# Editing a nanobody against a YCII-related domain-containing protein

The target was a YCII-related domain-containing protein: MFVITLRFADKTKAPQFMDGHNAWIKRGFDDGVFLLVGSLQPNAGGAILAHNASPEEIEVRVQEDPFVAEGVVDAEILVSSPGRTDERFDFLKA

The starting nanobody, numbered sequentially like the target, was: QLQLVETGGGLVKPGGSLRLSCVVSGFNVRGFEMAWVRQAPGKELEWVSSIYARDGTIYYEDSVKGRFTISTDNAKNTLYLQMSSLKPEDTAVYYCARKSLIPQPDPLGNWHWGQGTQVTVSS

Predicted complex (target, then binder):
Amino acid sequence: MFVITLRFADKTKAPQFMDGHNAWIKRGFDDGVFLLVGSLQPNAGGAILAHNASPEEIEVRVQEDPFVAEGVVDAEILVSSPGRTDERFDFLKA
Amino acid sequence: QLQLVETGGGLVKPGGSLRLSCVVSGFNVRGFEMAWVRQAPGKELEWVSSIYARDGTIYYEDSVKGRFTISTDNAKNTLYLQMSSLKPEDTAVYYCARKSLIPQPDPLGNWHWGQGTQVTVSS
């Protein structure tokens, strides 16, 4: 399981790349990799919970985000081994 | 698959020049901090230069400033180190490295490494 942060580095570029960024988000969900995408408060960027990928695969996927590639955000990937989960998330323990 | 492959090392006389190349696959050089790191015989790793091509940020270690030039060719997905006015003290294995997006407790684990290329500066 992965916790991904996308912290704004050059927020002024965001409107230019927003459509590509949103398409990238949709692909992450469609591929079964993204579980949650939300905002970092206050207005600090985005956060993603992901699974069903290797560390190498998730790093390649994250670099393909137009926001990462064009310097709108700086990305960091935290690798986590699920220990305890809500029953609805038991599939993360596999 | 992420790969970094260095070439261009060799034997050169003092005052000479070499260009090191690092051809990468599995990622775009433009999107990551890239570095050249060297290790002289019996010495620890020394960070020579780094580049973040998306914003043009470049760093040089003091002993190579004015002699070495780091660059990228984004179309060829290649990192370069142009070395000139080479000295015997520049003799080392030179590694291409990319900063990882996945932080590690060991600072060396915060980078993906190539295999290295030998540069020997000798009369």
């Amino acid at each position: 399981m992965f916790v991904i942060t996308l912290r704004f580095a050059d927020k002024t570029k965001a409107p230019q790349f927003m459509d590509g960024h949103n398409a990238w988000i949709k692909r992450g969900f469609d591929d079964g990799v993204f579980l949650l995408v939300g905002s970092l408060q206050p207005n600090a960027g985005g956060a993603i919970l992901a699974h069903n990928a290797s560390p190498e695969e998730i790093e390649v996927r994250v670099q393909e985000d137009p926001f990462v590639a064009e310097g709108v955000v700086d990305a960091e990937i935290l690798v986590s081994s699920p220990g305890r989960t809500d029953e609805r998330f038991d599939f993360l323990k596999a | 698959q992420l790969q970094l492959v260095e070439t261009g090392g060799g034997l050169v006389k003092p005052g000479g020049s070499l260009r090191l190349s690092c051809v990468v696959s599995g990622f775009n050089v433009r999107g990551f901090e890239m570095a050249w790191v060297r290790q002289a015989p019996g010495k620890e790793l020394e960070w020579v230069s780094s580049i973040y091509a998306r914003d043009g940020t470049i760093y040089y270690e003091d002993s190579v400033k004015g002699r070495f030039t780091i660059s990228t060719d984004n179309a060829k997905n290649t990192l370069y180190l142009q070395m000139s006015s080479l000295k015997p003290e520049d003799t080392a294995v030179y590694y291409c490295a990319r900063k990882s997006l996945i932080p590690q407790p060991d600072p060396l684990g915060n980078w993906h490494w190539g295999q290295g290329t030998q540069v020997t500066v000798s009369s």

Every structure here was predicted, and every binding outcome was computed from those structures rather than measured.

1. We began with R30Y, in the binder's CDR1. The starting design had no reliable pose, so R30 had no contacts to speak of. The edit was predicted to be roughly affinity-neutral. The tyrosine variant could not be placed reliably either, and the starting design remained the baseline, our best design so far.

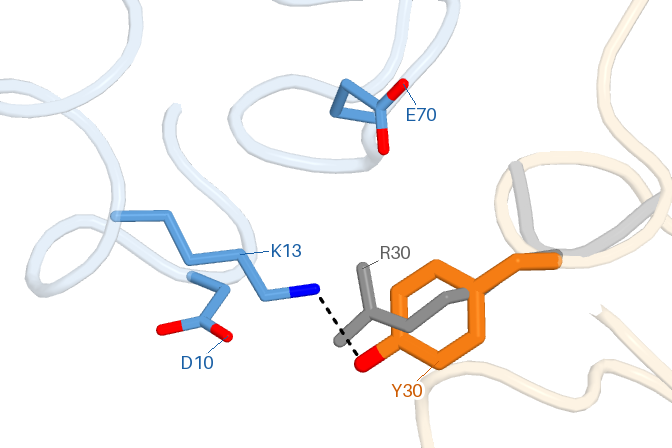
R30Y is shown near target D10, K13 and E70, with the old binder laid onto the new pose, the old side chain gray, the new one orange and target residues blue. Here and below, any dashes link polar atoms that lie close in one sampled model; the description keeps to bonds found in a majority of the models.

2. Next came F27H in CDR1 and L101K in CDR3, again at residues with no assignable contacts. In this binder, the pair reduced predicted binding and was dropped. Both edits replaced hydrophobic side chains with polar ones, but with the pose still uncertain, no contact could explain the loss.

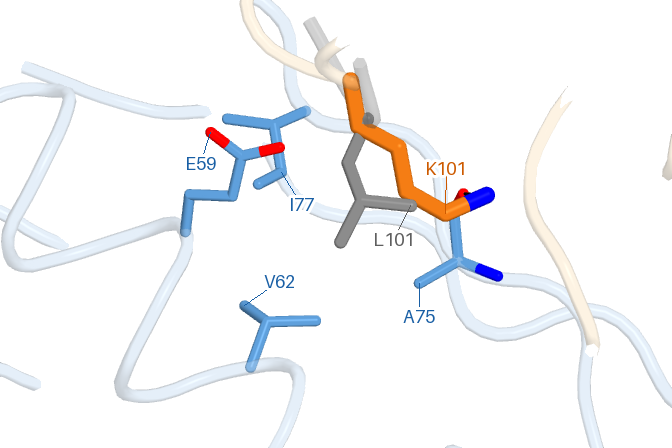
L101K is shown with target E59, V62, A75 and I77.

3. Still on the unplaced starting design, N28K in CDR1 was paired with Y52K in CDR2. By the prediction, these edits probably improved binding, and they became the baseline. Now we had a credible pose, in which binder K28 rested against target A69 and binder K52 had no consistent partner. Added positive charge may have suited this acidic face of the target, though neither lysine was tested alone.

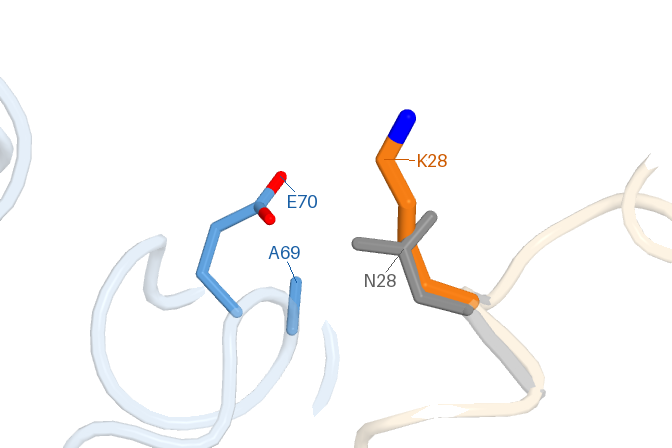
N28K is shown near target A69 and E70, with the old binder laid onto the new pose.

4. L101E changed a CDR3 leucine that lay against target E59, V62, A75 and I77, its backbone hydrogen-bonded to E59 and to the backbone of I77. The outcome was a large loss of predicted binding, and leucine stayed. The variant no longer had a dependable pose. Most likely, a carboxylate was poorly tolerated in a hydrophobic patch right beside the target's acidic E59.

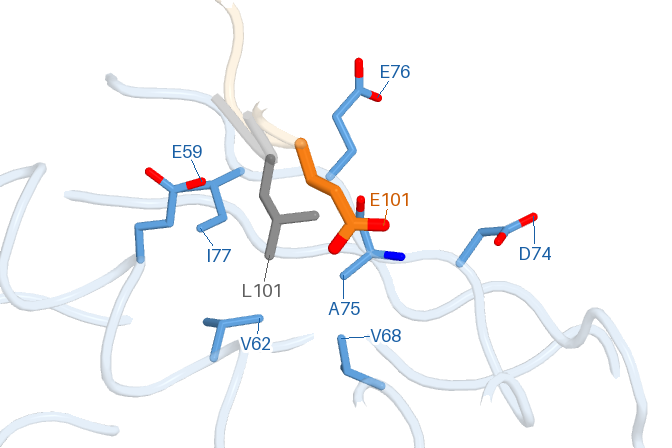
L101E is laid onto the earlier design's pose, among target E59, V62, A75 and I77.

5. V29L and R30Y changed neighbours in CDR1. V29 had no lasting target contact, and R30 sat near the like charge of target K13. The variant's predicted affinity increased relative to the baseline, and both edits were carried forward. L29 still had no steady partner, but Y30 hydrogen-bonded to target K13 and leaned on E70. Binder F27 also met target Q63, while binder K28 and K52 formed salt bridges with target E70 and D74, respectively. Replacing repulsion with a hydrogen bond plausibly helped, although V29L may have contributed. Recall that R30Y made little difference in trial 1, perhaps because there was no settled pose to improve.

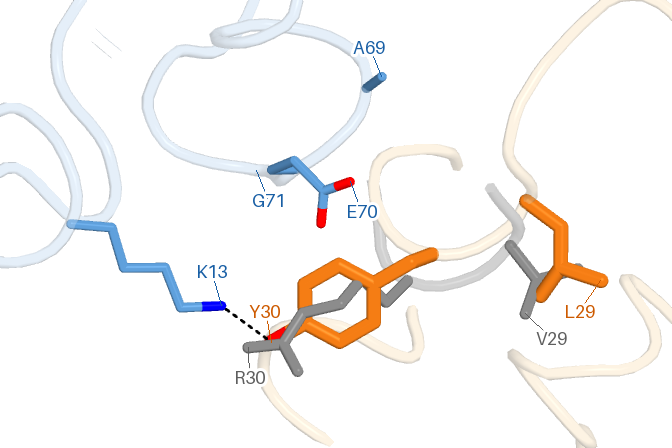
R30Y and V29L are shown with target K13, A69, E70 and G71.

6. R54S replaced a CDR2 arginine that touched target G71 and formed a salt bridge with D74. Per the computation, the edit appeared to boost binding, and it joined the baseline. The serine only grazed target K13 and G71, but binder G31 gained a backbone-to-backbone hydrogen bond with target A69. So giving up a salt bridge was compatible with a better design, possibly because the smaller residue let neighbouring CDR1 settle against the target.

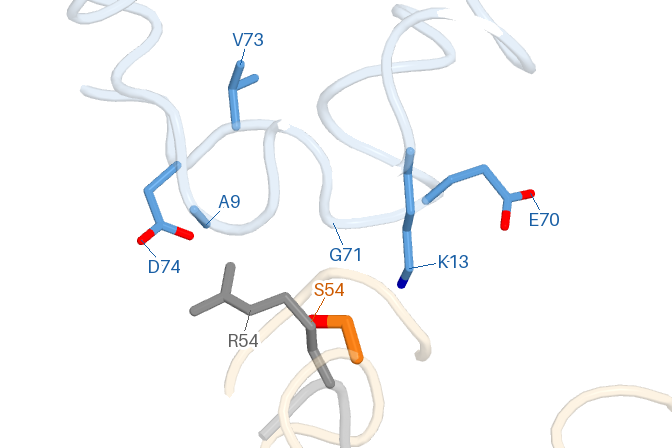
R54S is shown near target K13, G71 and D74.

7. K52R in CDR2 came with P103M in CDR3. The lysine had paired with target D74, and the proline had rested on target E76 and L78. The prediction marked the pair as affinity-reducing, so the baseline held. Both new residues preserved those contacts, and M103 added a backbone hydrogen bond with target I77. Binder I102 reached target E59, while binder K28 lost its packing against target A69. Losing proline's rigidity may have cost something, but the contacts gave no clear explanation.

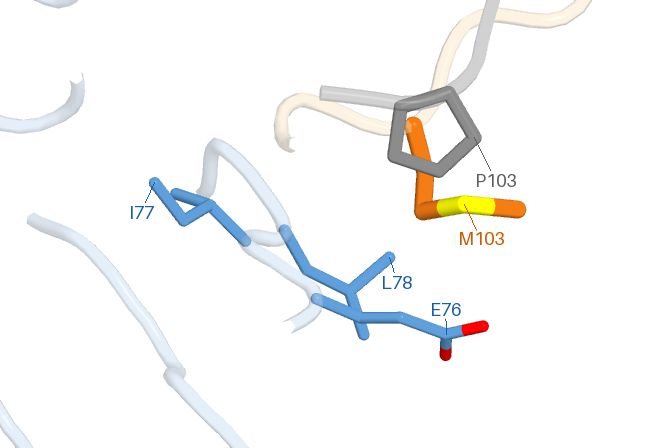
P103M is shown with target E76, I77 and L78.

8. I102V shortened a CDR3 side chain that touched target P55 and I77. In this binder, the edit sharply reduced predicted binding and was discarded. Valine still reached I77 but no longer P55. These side chains differ by just one methylene group, which suggested that isoleucine's full reach mattered on this hydrophobic surface.

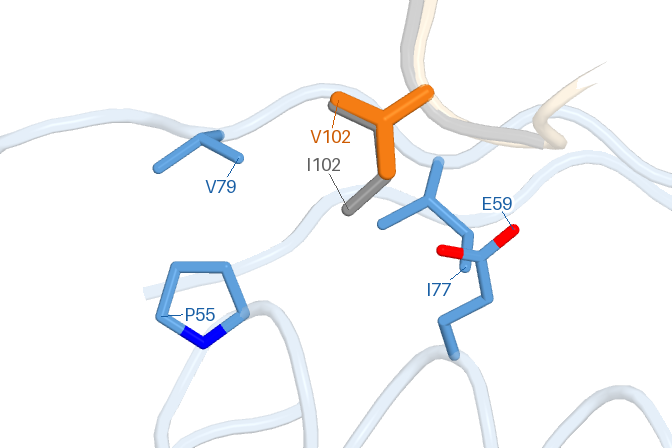
I102V is shown with target P55, E59, I77 and V79.

9. Staying in CDR3, S100L replaced a serine that hydrogen-bonded to target E59. The modelling said it probably impaired binding severely, and serine stayed. Leucine lay against E59 but had no hydroxyl to offer, and binder H112 lost its own hydrogen bond to that glutamate. Binder I102 gained a backbone hydrogen bond to target E59 and contact with V79, apparently too little to repay crowding a carboxylate with a nonpolar group.

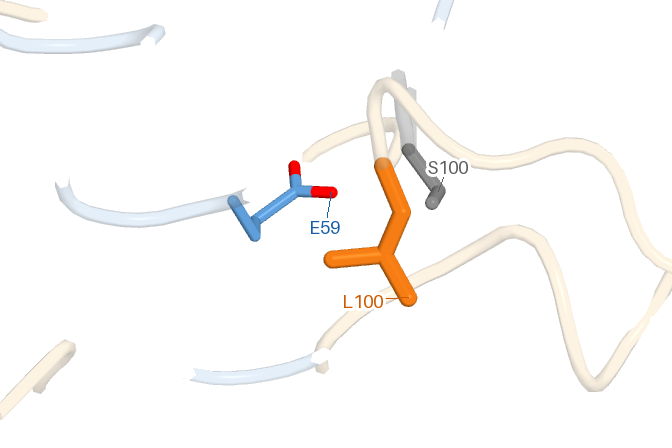
S100L is shown beside target E59.

10. This trial combined D55K in CDR2 with Q104R and G109E in CDR3. None of the old residues touched the target consistently. The outcome was a gain in predicted binding, and all three entered the baseline. Binder K55 formed a salt bridge with target D74, R104 just brushed target P55, and E109 found no regular partner. Turning a negative charge positive near D74 was the most natural explanation, but the trial did not isolate it.

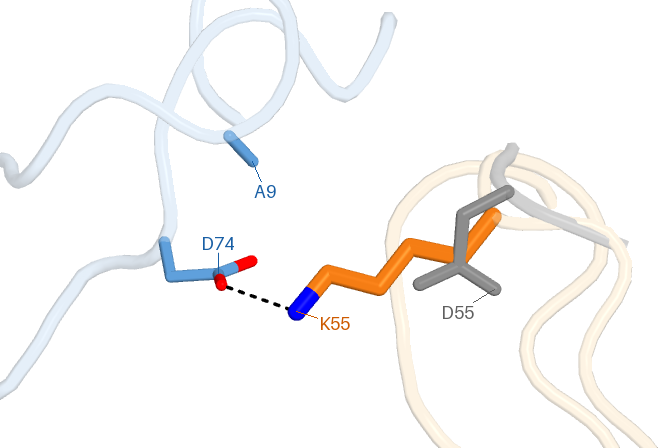
D55K is shown with target A9 and D74.

11. G26S and Y30D in CDR1 came with R104L in CDR3. The G26 backbone had hydrogen-bonded to target Q63, Y30 had engaged target K13 and E70, and R104 had skimmed target P55. This variant's predicted affinity fell far below the baseline, and it was set aside. S26 kept the backbone bond, but D30 and L104 made no stable contact. Binder F27 gained packing against target Q63, and binder P103 lost target L78. Aspartate may have been too short to replace tyrosine, and repelled by target E70, although the other edits could have shared the blame.

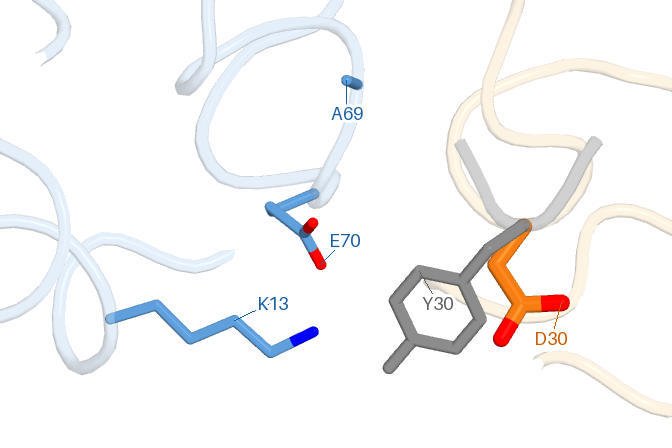
Y30D is shown with target K13, A69 and E70.

12. Y30P was paired with S54T. The tyrosine had its hydrogen bond to target K13 and its packing against E70, while the serine lightly touched target K13 and G71. Per the prediction, the pair appeared to compromise binding, and neither edit was kept. P30 still met E70, and T54 sat against G71, but the bond to K13 was gone. That loss was a likely cause, though proline might also have strained the loop.

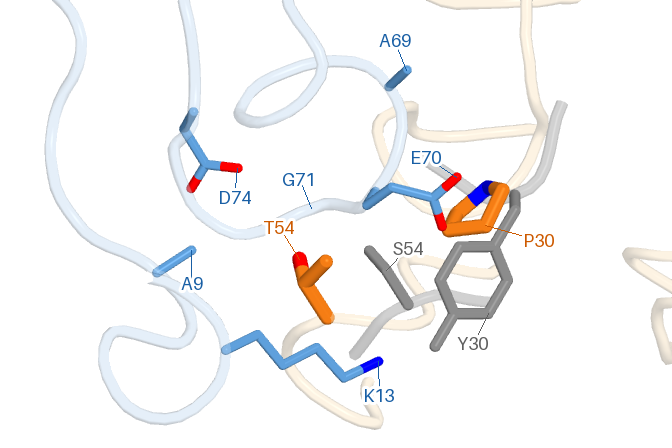
Y30P and S54T are shown near target K13, E70 and G71.

13. Then came F27L, Y30F and K55R. F27 had only marginal contact with target Q63, Y30 engaged target K13 and E70, and K55 paired with target D74. The set was computed to be affinity-reducing and was dropped. L27 packed against Q63, and R55 kept the salt bridge while reaching target A9. F30 retained E70 but, lacking a hydroxyl, lost the bond to K13. Target A69 gained contact with binder F32 and lost it with binder K28, and binder G26 lost its bond to target Q63. The missing hydrogen bonds may have outweighed the new packing.

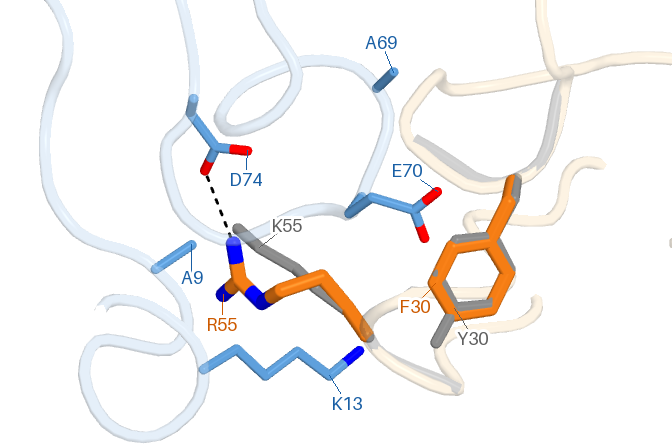
Y30F and K55R are shown near target A9, K13, E70 and D74.

14. K55V and L101Y changed a salt-bridge partner of target D74 and the leucine seated among target E59, V62, A75 and I77. In this binder, they greatly reduced predicted binding, and the baseline stood. V55 touched target A9 but could form no salt bridge. Y101 kept its backbone bonds and spread to target Q63 and V68, giving up packing against E59, while binder G26 lost its bond to Q63. Either the lost charge or the added bulk could have been responsible.

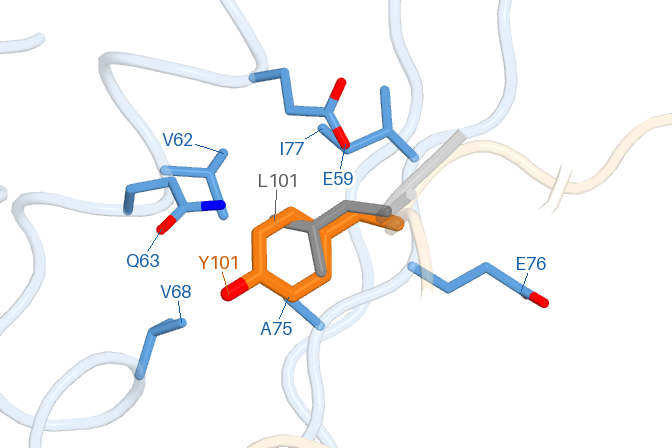
L101Y is shown among target E59, V62, Q63, V68, A75 and I77.

15. L101F changed that same leucine, with the same contacts, on its own. Judging by the prediction, it probably impaired binding heavily, so leucine was retained. Phenylalanine preserved all the leucine's contacts and added target Q63 and V68, and binder I102 reached target V79. The contacts alone did not explain the loss. Taken with the lysine, glutamate and tyrosine variants, it suggested a site that preferred both the nonpolar character and the shape of leucine.

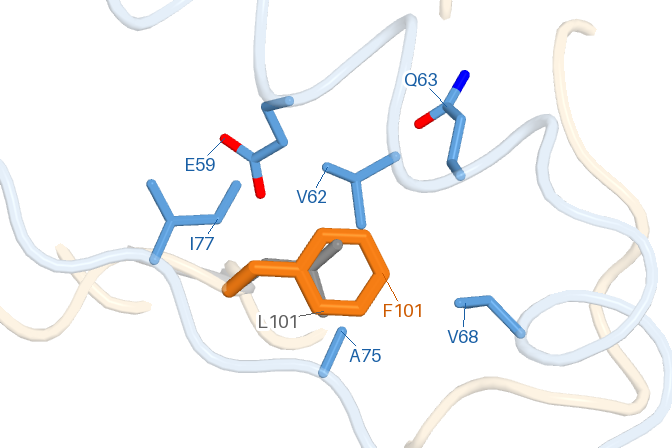
L101F is shown among target E59, V62, Q63, V68, A75 and I77.

16. T57S in CDR2 accompanied P103V and R104Y. T57 had no persistent contact, P103 lay on target E76 and L78, and R104 grazed target P55. The outcome was no real change in predicted binding, so the baseline stayed. V103 kept E76, lost L78 and made a backbone hydrogen bond with target I77. Y104 only brushed target P55 and V79, and S57 remained unengaged. Binder L101 and I102 picked up target Q63 and E59, respectively. Small gains and losses may have cancelled, and proline did not seem indispensable in this combination.

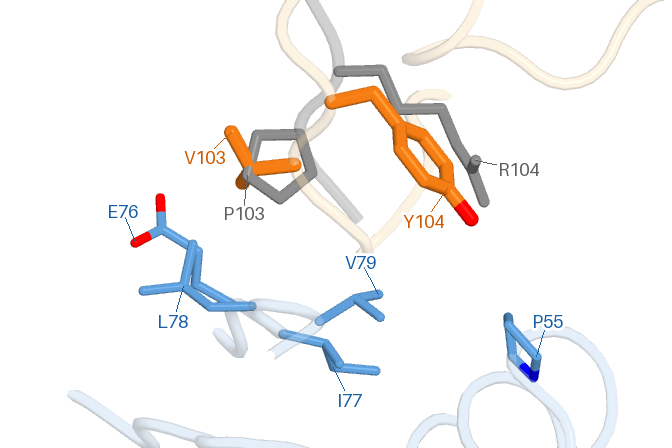
P103V and R104Y are shown with target P55, E76, I77, L78 and V79.

17. Y30R and K52R replaced the tyrosine at target K13 and E70 and a lysine paired with target D74. The variant's predicted affinity decreased relative to the baseline, and it was not kept. R52 maintained the salt bridge, while R30 again put positive charge beside target K13. Repulsion was a plausible reason, but K52R had also featured in the loss in trial 7 and could not be cleared.

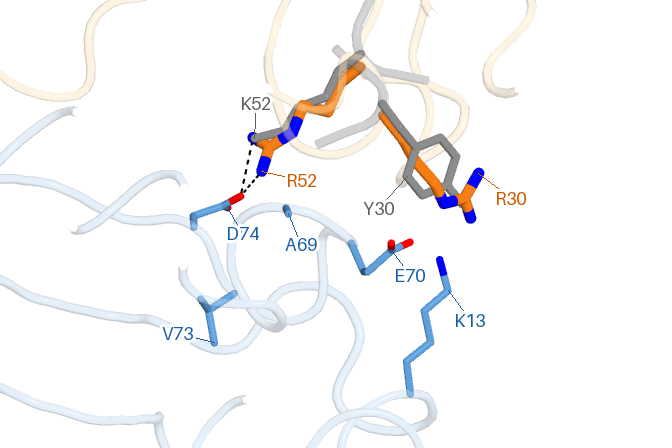
Y30R and K52R are shown near target K13, E70 and D74.

So the best design was the baseline from trial 10, carrying N28K, V29L, R30Y, Y52K, R54S, D55K, Q104R and G109E. It had a confidently modelled interface and far better predicted binding than the start.

Its sequence was: QLQLVETGGGLVKPGGSLRLSCVVSGFKLYGFEMAWVRQAPGKELEWVSSIKASKGTIYYEDSVKGRFTISTDNAKNTLYLQMSSLKPEDTAVYYCARKSLIPRPDPLENWHWGQGTQVTVSS

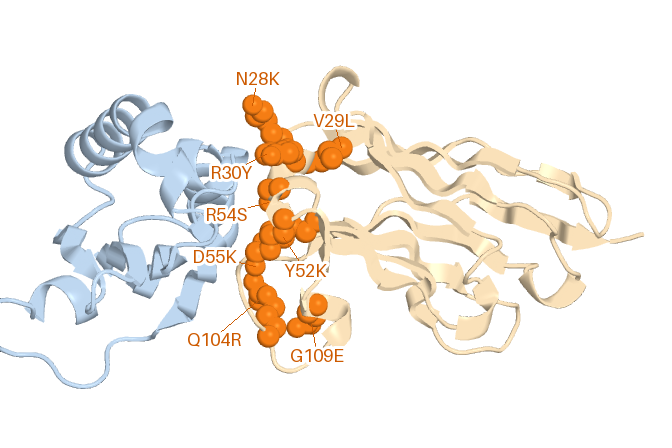
The whole final complex is shown with the target pale blue, the binder pale orange and side chains that differ from the start as orange spheres.

What, then, did this target want? In the binder's CDR3, the predictions favored closely fitted aliphatic side chains: leucine at 101 against target V62, A75 and I77, and isoleucine at 102 spanning target P55 and I77. Beside them, binder P103 covered target E76 and L78. Around target E59 they favored polar partners, notably serine at binder position 100, accompanied by binder R98 and H112, which were never edited.

In CDR1 and CDR2, where the evidence came mostly from combined edits, the predictions favored tyrosine at 30 for target K13 and E70, lysine at 28 for target E70, lysines at 52 and 55 for target D74, and a small serine at 54. Binder G26, G31 and F32 completed the contact with target Q63, V68 and A69.

The predictions argued against charged or aromatic residues at binder position 101, shortening 102, a bulky hydrophobe at 100, and combinations that cost position 30 its hydrogen bond to target K13.